The target is copper-exporting P-type ATPase A from bacteria, possibly a single domain of it.

Target sequence: MLKLKVEGMTCNHCVMAVKKALSRGPGVERAEVSLERGEALVEGNADPKALIQAVEAEGYRAEVLA

Starting antibody Fv, numbered sequentially along each chain (H: marks heavy-chain residues, L: light-chain residues, and target residues have no prefix): VH: QVQLQQSGAELAKPGASVNLSCKASGYTFTSYYMHWVKQRPGQGLEWIGYIYPGSGYTSYNQQFKDKATLTADKSSSTAYMQLSRLTYEDSSVYYCAREVRLSDPDSDYGFVWGTGTTVTVSS VL: DVLMTQIPLSLPVSLGDQASISCRSSQNLQDDDGINFLEWYLQKPGQSPKLLIYKGSNRASGVPDRFSGSGSGTDFTLKISRVEAEDLGVYYCFQDWHLPDTFGSGTKLEIK

Predicted structure:
């Protein structure tokens, strides 16, 4: 279980974009995105750097939370 | 208007490399995925991969990872695909295509396609 | 890889006929919120493909209402209620939920 802080999400379309980007990541089994918390939860065996790059490709900023 | 103007036809010999270009206009080049698609004569469409020009991040169809190299030049709003070690099987039309972001309000989600570049590999 | 199977591969019609094209995917294209990541493109002779339908059933801007998309999950259908000459060409379904992105084999719509 990996938790990401995701900055810049302001609407449900933003959530959908981030969720798709994370869900297509190598080794990702499931992704949940919270607009209210500005966070994503990622299940699976994925490289955190690849996930951050995928979120940033959608126009948002991401970082790993411990 | 979104436009993707692709470079002109290429004639190459087996074993050579070619560099195809796709010049984007009418939108913020660095903010959208750019995809590349192959179409052999009389055949269907094959997805090659994409680049995100803002970061340089790429994703390749495994079938093409040793054939195609995707790059982008932010200053000229131009995406490139290099095809290496050409064979007769590489003779095709190659399209660039911009993916509209899911996060864009009131937009048709999908590809806007370039004009295509014909590559002919002949000895 | 997700296999996208289109039926038929060739669809001869008379102008004014209804046409129906099937696309079946080997994996579910629907996300947890019910969004289907399935598109339809038309490639007219000598042209680049153009978007007709996105998210399974939404017509793209400028696409006539005689085109409709339906289905969900793994089974999708494109219908043309009355075929016109400008509708001739090759239709492709496309999925971008699973990497690598994949196209259907194409359906050629042509005059009898």
């Amino acid at each position: 279980m990996l938790k990401l802080k995701v900055e810049g999400m302001t609407c449900n379309h933003c959530v959908m974009a981030v969720k798709k980007a994370l869900s297509r990541g190598p080794g990702v089994e499931r992704a949940e995105v919270s607009l209210e918390r500005g966070e994503a939860l990622v299940e699976g065996n994925a490289d955190p750097k690849a996930l951050i790059q995928a979120v940033e490709a959608e126009g948002y900023r991401a970082e790993v939370l411990a | 208007q979104v436009q993707l103007q692709q470079s002109g036809a290429e004639l190459a010999k087996p074993g050579a490399s070619v560099n195809l270009s796709c010049k984007a206009s009418g939108y913020t080049f660095t903010s959208y995925y750019m995809h590349w698609v192959k179409q052999r004569p009389g055949q269907g469409l094959e997805w090659i991969g994409y680049i995100y020009p803002g970061s340089g991040y790429t994703s390749y169809n495994q079938q093409f990872k040793d054939k195609a190299t995707l790059t982008a030049d932010k200053s000229s709003s131009t995406a490139y695909m290099q095809l290496s070690r050409l064979t007769y099987e590489d003779s095709s039309v190659y399209y660039c295509a911009r993916e509209v972001r899911l996060s864009d309000p009131d937009s048709d989600y999908g590809f806007v396609w370039g004009t295509g570049t014909t590559v002919t590999v002949s000895s | 890889d997700v296999l996208m199977t289109q039926i038929p591969l060739s669809l001869p019609v008379s102008l004014g006929d209804q046409a129906s094209i099937s696309c079946r995917s080997s994996q579910n294209l629907q996300d947890d919120d019910g969004i289907n990541f399935l598109e339809w493109y038309l490639q007219k002779p000598g042209q680049s493909p153009k978007l007709l339908i996105y998210k399974g059933s939404n017509r793209a801007s400028g696409v006539p209402d005689r085109f409709s998309g339906s289905g969900s999950g793994t089974d999708f259908t494109l219908k043309i209620s009355r075929v016109e000459a400008e509708d001739l060409g090759v239709y492709y379904c496309f999925q971008d939920w699973h990497l690598p992105d994949t196209f259907g084999s194409g359906t050629k719509l042509e005059i009898k």

All structures and outcomes here come from computer prediction, with nothing measured in the lab.

What happens when H:p.Tyr50Ala and L:p.Asp33Arg enter the starting design?

Prediction: The pair is predicted to diminish binding, so the start remains the incumbent. H:Tyr50 has no stable contact, while L:Asp33 in CDR-L1 forms a salt bridge with Lys19. The new complex cannot be modelled reliably. Arginine facing lysine would plausibly repel, though losing the ring at H:50 may also matter.

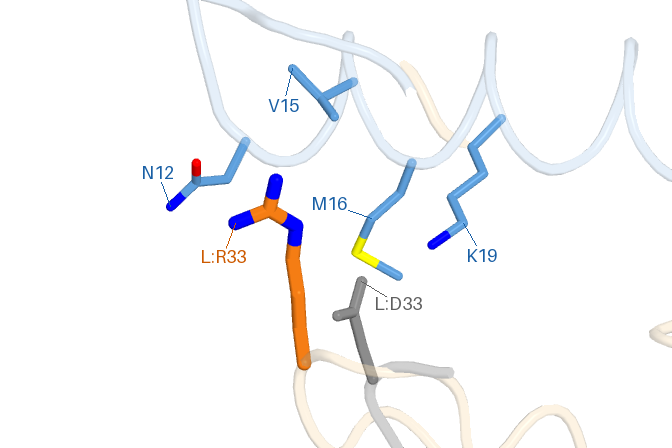
L:p.Asp33Arg near Met16 and Lys19, with the old side chain gray, the new one orange and target residues blue. These views use one predicted model apiece and draw its polar contacts as dashes; the text goes by what most predictions agree on, which may be fewer bonds.

How does H:p.Tyr50Phe fare in CDR-H2?

Prediction: Predicted affinity increases, and this design becomes the incumbent. Neither ring holds a steady contact with the target, but H:Tyr57 gains one with Ala54. Removing the hydroxyl may help the nearby loop settle against that helix.

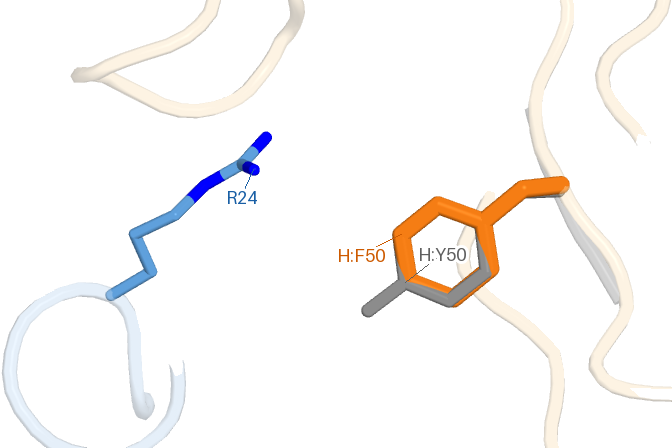
H:p.Tyr50Phe with the target's Arg24.

What do H:p.Leu102Phe and H:p.Ser103Pro do in CDR-H3?

Prediction: This design is expected to be a much weaker binder and is dropped. H:Leu102 lies against Ala17 and Lys20, and H:Ser103 grazes His13, Cys14, Ala17 and Tyr60. No dependable structure emerges for the variant. A bulky ring could crowd the helix, or proline could distort the loop.

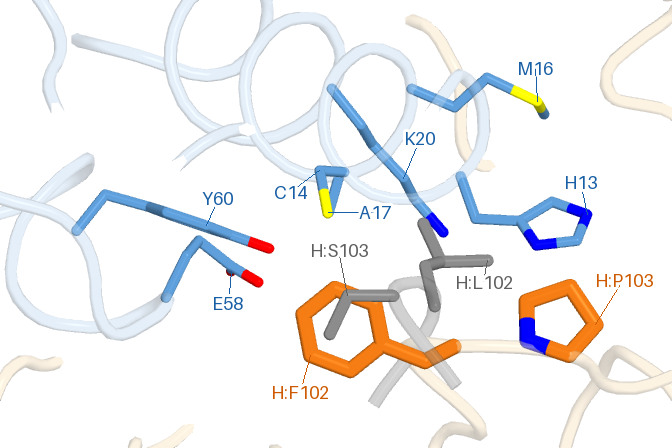
H:p.Leu102Phe and H:p.Ser103Pro near His13, Met16, Ala17 and Lys20.

What follows from H:p.Phe111Leu, further along CDR-H3?

Prediction: Predicted affinity is about unchanged, and the incumbent stays. Neither side chain engages the target steadily, which may be why a smaller hydrophobic residue is tolerated.

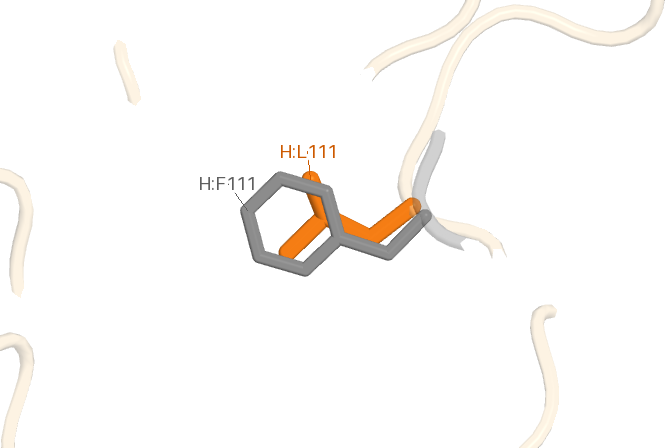
H:p.Phe111Leu, with no target residue close enough to draw.

How do H:p.Tyr52Asn and H:p.Tyr109Phe affect the complex?

Prediction: Predicted affinity decreases sharply, and both are discarded. In the incumbent, H:Tyr52 rests on Ala57 and hydrogen-bonds to its backbone, while H:Tyr109 hydrogen-bonds to Lys20. The variant's placement is uncertain. Asparagine lacks tyrosine's reach and phenylalanine lacks its hydroxyl, so either loss could be responsible.

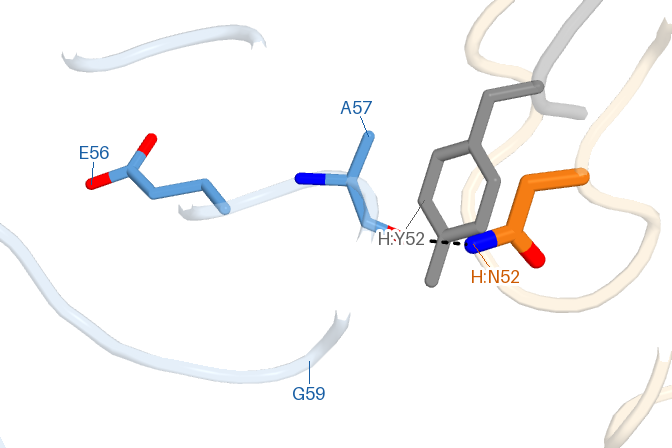
H:p.Tyr52Asn beside Glu56, Ala57 and Gly59.

What is the effect of H:p.Tyr33Ala with H:p.Asp106Asn?

Prediction: A weaker binder is expected, so the incumbent holds. H:Tyr33 in CDR-H1 covers Ala57 and Glu58 and hydrogen-bonds to Glu58, whereas alanine keeps none of this. The L:Asp33 salt bridge to Lys19 also disappears. H:106 has no lasting contact in either form, making the missing tyrosine the likelier cause.

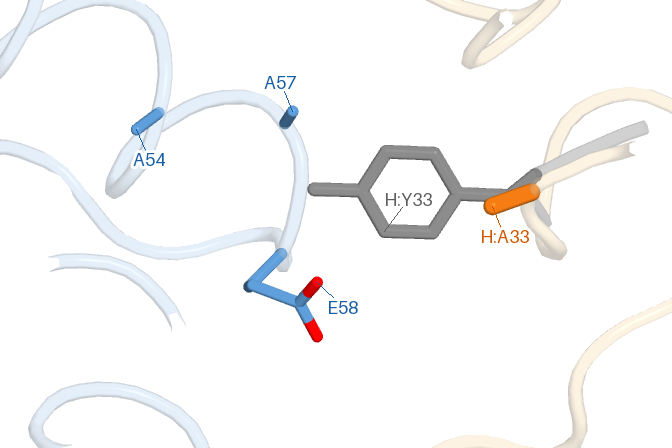
H:p.Tyr33Ala opposite Ala54, Ala57 and Glu58.

What does L:p.Asp96Ile do in CDR-L3?

Prediction: Binding is predicted to stay about level, and the substitution is not kept. Isoleucine retains the backbone hydrogen bond to Lys20 but gives up the salt bridge to it and the backbone hydrogen bond to Arg24. L:Asp32 also loses its salt bridge with Arg30. The contacts do not explain why these losses cost so little.

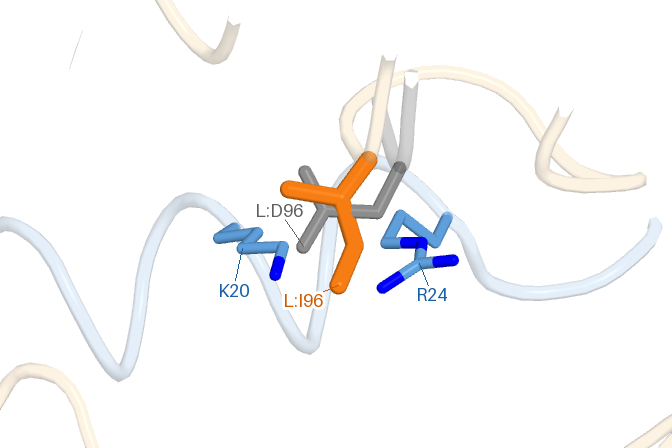
L:p.Asp96Ile next to Lys20 and Arg24.

How does a design with H:p.Tyr57Val and L:p.Leu99Trp compare?

Prediction: Predicted affinity decreases, leaving the incumbent in place. H:Tyr57 spans Gln53, Ala54 and Ala57, but valine reaches only Gln53. At L:99, tryptophan extends leucine's contact with Arg24 to Gly25 and Pro26. Elsewhere, H:Glu99 gains a salt bridge to Arg24, while H:Tyr33 stops resting on Glu58. The gains apparently fail to offset the losses, though neither substitution is tested alone.

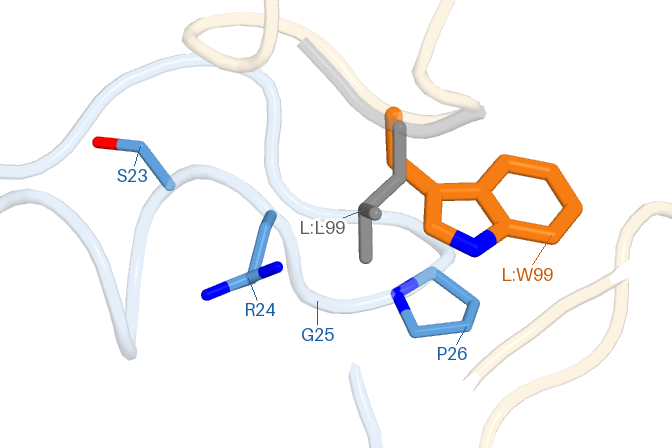
L:p.Leu99Trp by Arg24, Gly25 and Pro26, with the old binder laid onto the new pose.

What comes of L:p.Gly56Ala together with L:p.Leu99Asn?

Prediction: The pair is predicted to boost binding, and both carry forward in a new incumbent. L:Asn99 keeps leucine's contact with Arg24, hydrogen-bonds to that residue's backbone and reaches Pro26. A small amide plausibly suits the exposed backbone where this helix ends. H:Glu99 gains a salt bridge to Arg24, despite nearing the like-charged Glu58, and L:Asp31 meets Lys19. Some contacts lapse, including that of H:Tyr57 with Ala57. L:56 stays clear of the target, but an indirect contribution is possible.

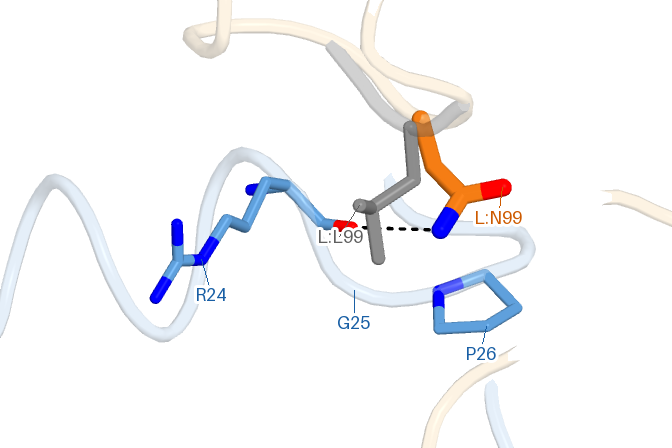
L:p.Leu99Asn by Arg24, Gly25 and Pro26, with the old binder laid onto the new pose.

What difference does H:p.Pro105Ser make?

Prediction: Little changes in predicted affinity, so proline stays. Both residues merely brush His13, suggesting that this spot in CDR-H3 does not depend on proline's rigidity.

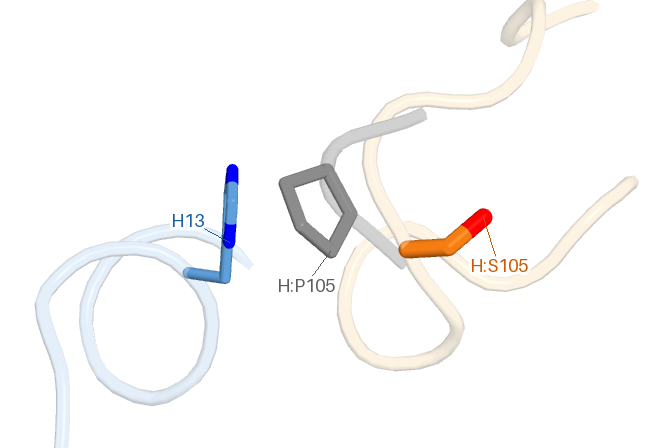
H:p.Pro105Ser near His13.

How do L:p.Trp97Asn and L:p.Asn99Met play out in CDR-L3?

Prediction: They are predicted to diminish binding greatly, and neither is retained. L:Trp97 lies across Lys19, Lys20 and Ser23, with its backbone hydrogen-bonded to Ser23 and Arg24. Asparagine there holds no steady contact. L:Met99 still touches Arg24 but loses the hydrogen bond and the contact with Pro26. The H:Glu99 salt bridge to Lys20 also goes. Either substitution could loosen the hold on this helix.

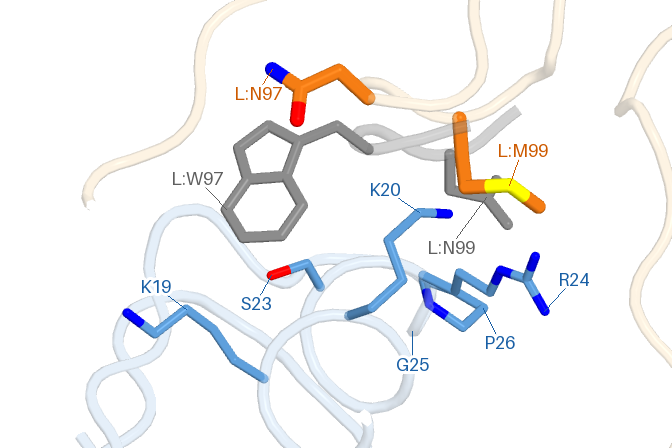
L:p.Trp97Asn and L:p.Asn99Met along Lys19, Lys20, Ser23, Arg24 and Pro26.

What happens with H:p.Tyr33Ile?

Prediction: This design is expected to be a weaker binder, and the incumbent stands. Tyrosine leans on Ala57 and hydrogen-bonds to Glu58, while isoleucine only skims Arg24 and Glu58. H:Tyr52 picks up a hydrogen bond to Glu58, apparently without compensating. Together with the alanine design, this suggests that H:33 needs tyrosine's length and polar tip.

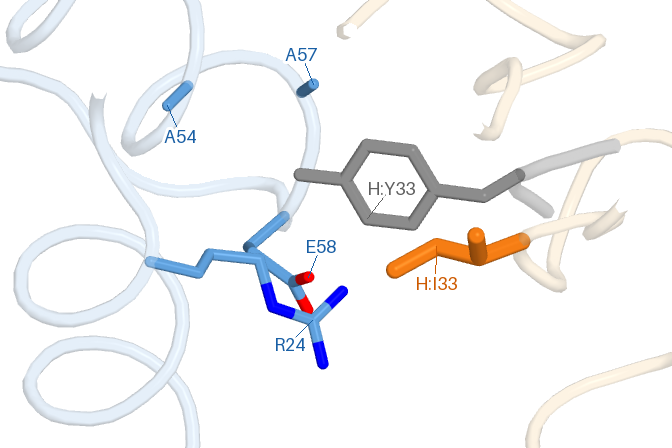
H:p.Tyr33Ile among Arg24, Ala54, Ala57 and Glu58.

Where do H:p.Phe50Lys and H:p.Ser103Gly lead?

Prediction: Predicted affinity decreases steeply, so both are set aside. H:Phe50 sits at the edge of Arg24, and H:Ser103 lightly meets His13, Ala17 and Tyr60. The variant yields no trustworthy arrangement to inspect. Lysine might repel Arg24, and glycine might make CDR-H3 too flexible.

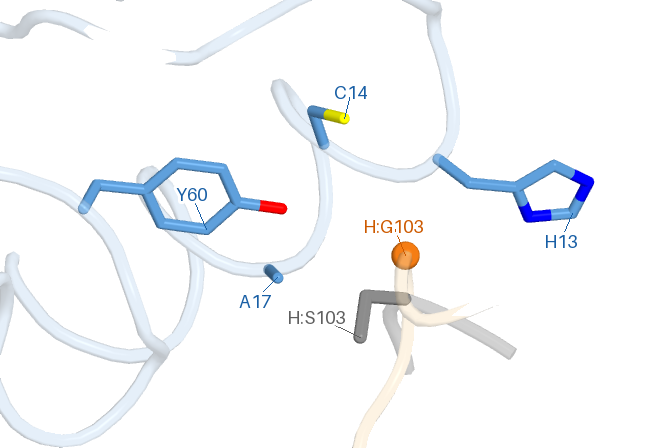
H:p.Ser103Gly near His13, Cys14, Ala17 and Tyr60.

What does L:p.Trp97Ser do on its own?

Prediction: A far weaker binder is expected, and tryptophan stays. Serine just grazes Lys20, where the indole covers Lys19, Lys20 and Ser23. As in the design with L:Asn97, H:Glu99 loses its salt bridge to Lys20 and L:Asp31 leaves Lys19. This single substitution points to the broad ring as an anchor, probably shielding the lysines' hydrocarbon stems and steadying the charged pairs nearby.

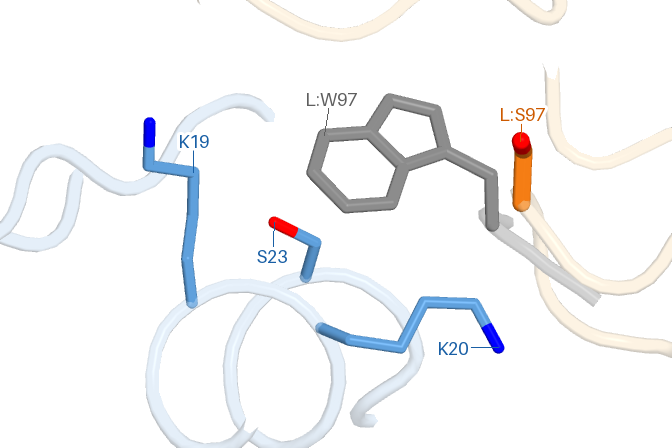
L:p.Trp97Ser facing Lys19, Lys20 and Ser23.

What results from H:p.Val100Thr plus L:p.Ile35Val?

Prediction: Predicted affinity increases, making this design the incumbent. H:100 has no stable target contact before or after, but its neighbour H:Arg101 gains a hydrogen bond to the Glu58 backbone. In CDR-L1, the shorter L:Val35 touches Met16 more lightly than isoleucine does. A small shift of CDR-H3 might explain the gain, but neither substitution can take sole credit.

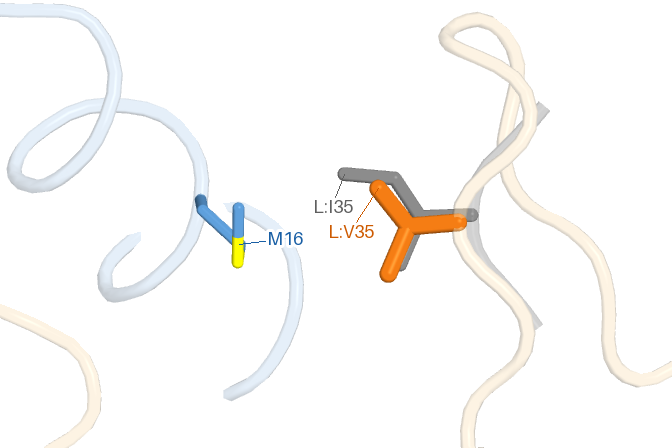
L:p.Ile35Val beside Met16.

How does the design respond to H:p.Tyr52Ile and H:p.Leu102Arg?

Prediction: The combination is predicted to diminish binding severely and is not adopted. H:Tyr52 contacts Ala57 and hydrogen-bonds to its backbone, while H:Leu102 nestles against Met16, Ala17 and Lys20. The new complex is too uncertain to read. Isoleucine cannot supply that hydrogen bond, and arginine would bring positive charge to a greasy patch beside Lys20, so both are plausible causes.

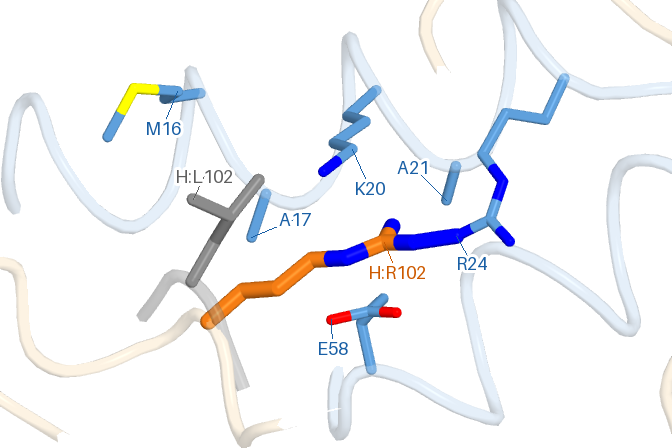
H:p.Leu102Arg near Met16, Ala17, Lys20 and Arg24.

What is the outcome of H:p.Phe50Tyr in this background?

Prediction: Predicted affinity decreases, so phenylalanine is kept. Both rings make only glancing contact with Arg24, but H:Tyr57 loses its contact with Ala54. This mirrors the earlier H:p.Tyr50Phe design and supports the inference that the hydroxyl acts indirectly, through the seating of CDR-H2.

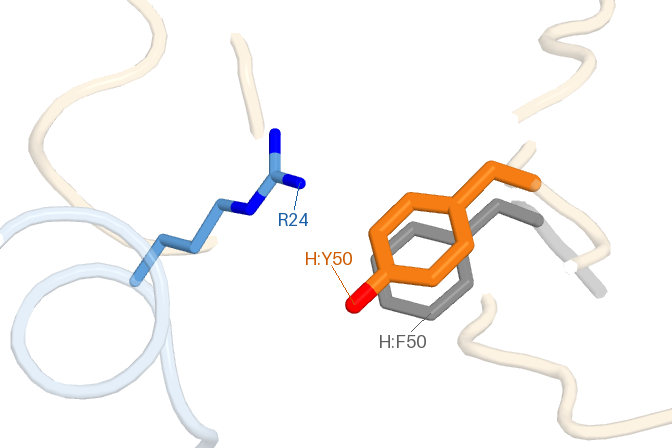
H:p.Phe50Tyr with the target's Arg24.

The best design overall carries H:p.Tyr50Phe, H:p.Val100Thr, L:p.Ile35Val, L:p.Gly56Ala and L:p.Leu99Asn. It is expected to be a much stronger binder than the start, and its interface is modelled with confidence.

Final sequence: VH: QVQLQQSGAELAKPGASVNLSCKASGYTFTSYYMHWVKQRPGQGLEWIGFIYPGSGYTSYNQQFKDKATLTADKSSSTAYMQLSRLTYEDSSVYYCARETRLSDPDSDYGFVWGTGTTVTVSS VL: DVLMTQIPLSLPVSLGDQASISCRSSQNLQDDDGVNFLEWYLQKPGQSPKLLIYKASNRASGVPDRFSGSGSGTDFTLKISRVEAEDLGVYYCFQDWHNPDTFGSGTKLEIK

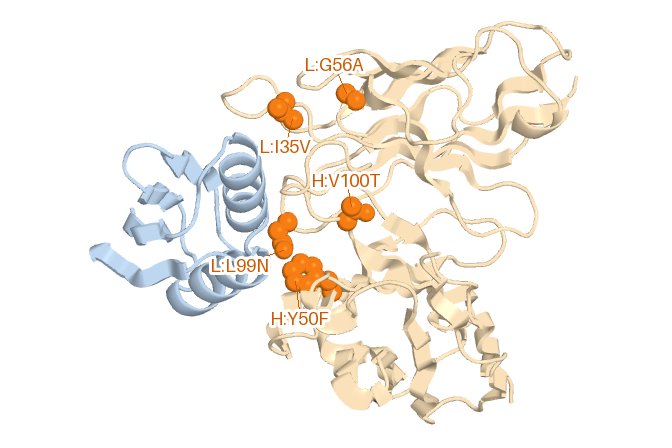
The whole final complex, with the target pale blue, the binder pale orange and side chains that differ from the start as orange spheres.

The predictions favor a binder that grips two helical stretches of the target. Along Met16 to Arg24, they favor a broad aromatic at L:97, with leucine at H:102 against Met16 and Ala17 and tyrosine at H:109 bonded to Lys20. Acidic residues surround these: L:Asp31, L:Asp32 and L:Asp33 pair with Lys19, and H:Glu99 and L:Asp96 with Lys20 and Arg24, although L:Asp96 appears replaceable. A small amide at L:99 suits the backbone where the helix ends.

Along Gln53 to Glu58, they favor tyrosines at H:33, H:52 and H:57, whose rings cover the helix, with the first two also supplying hydrogen bonds. H:Arg101 reaches the Glu58 backbone, and phenylalanine is preferred over tyrosine at H:50.

The clearest things to avoid are shrinking L:Trp97, replacing H:Tyr33 with an aliphatic residue and restoring the hydroxyl at H:50. On evidence from paired substitutions only, the predictions also disfavor new positive charge near Lys19, Lys20 or Arg24, loss of the tyrosine at H:52, H:57 or H:109, and changes at H:102 or H:103.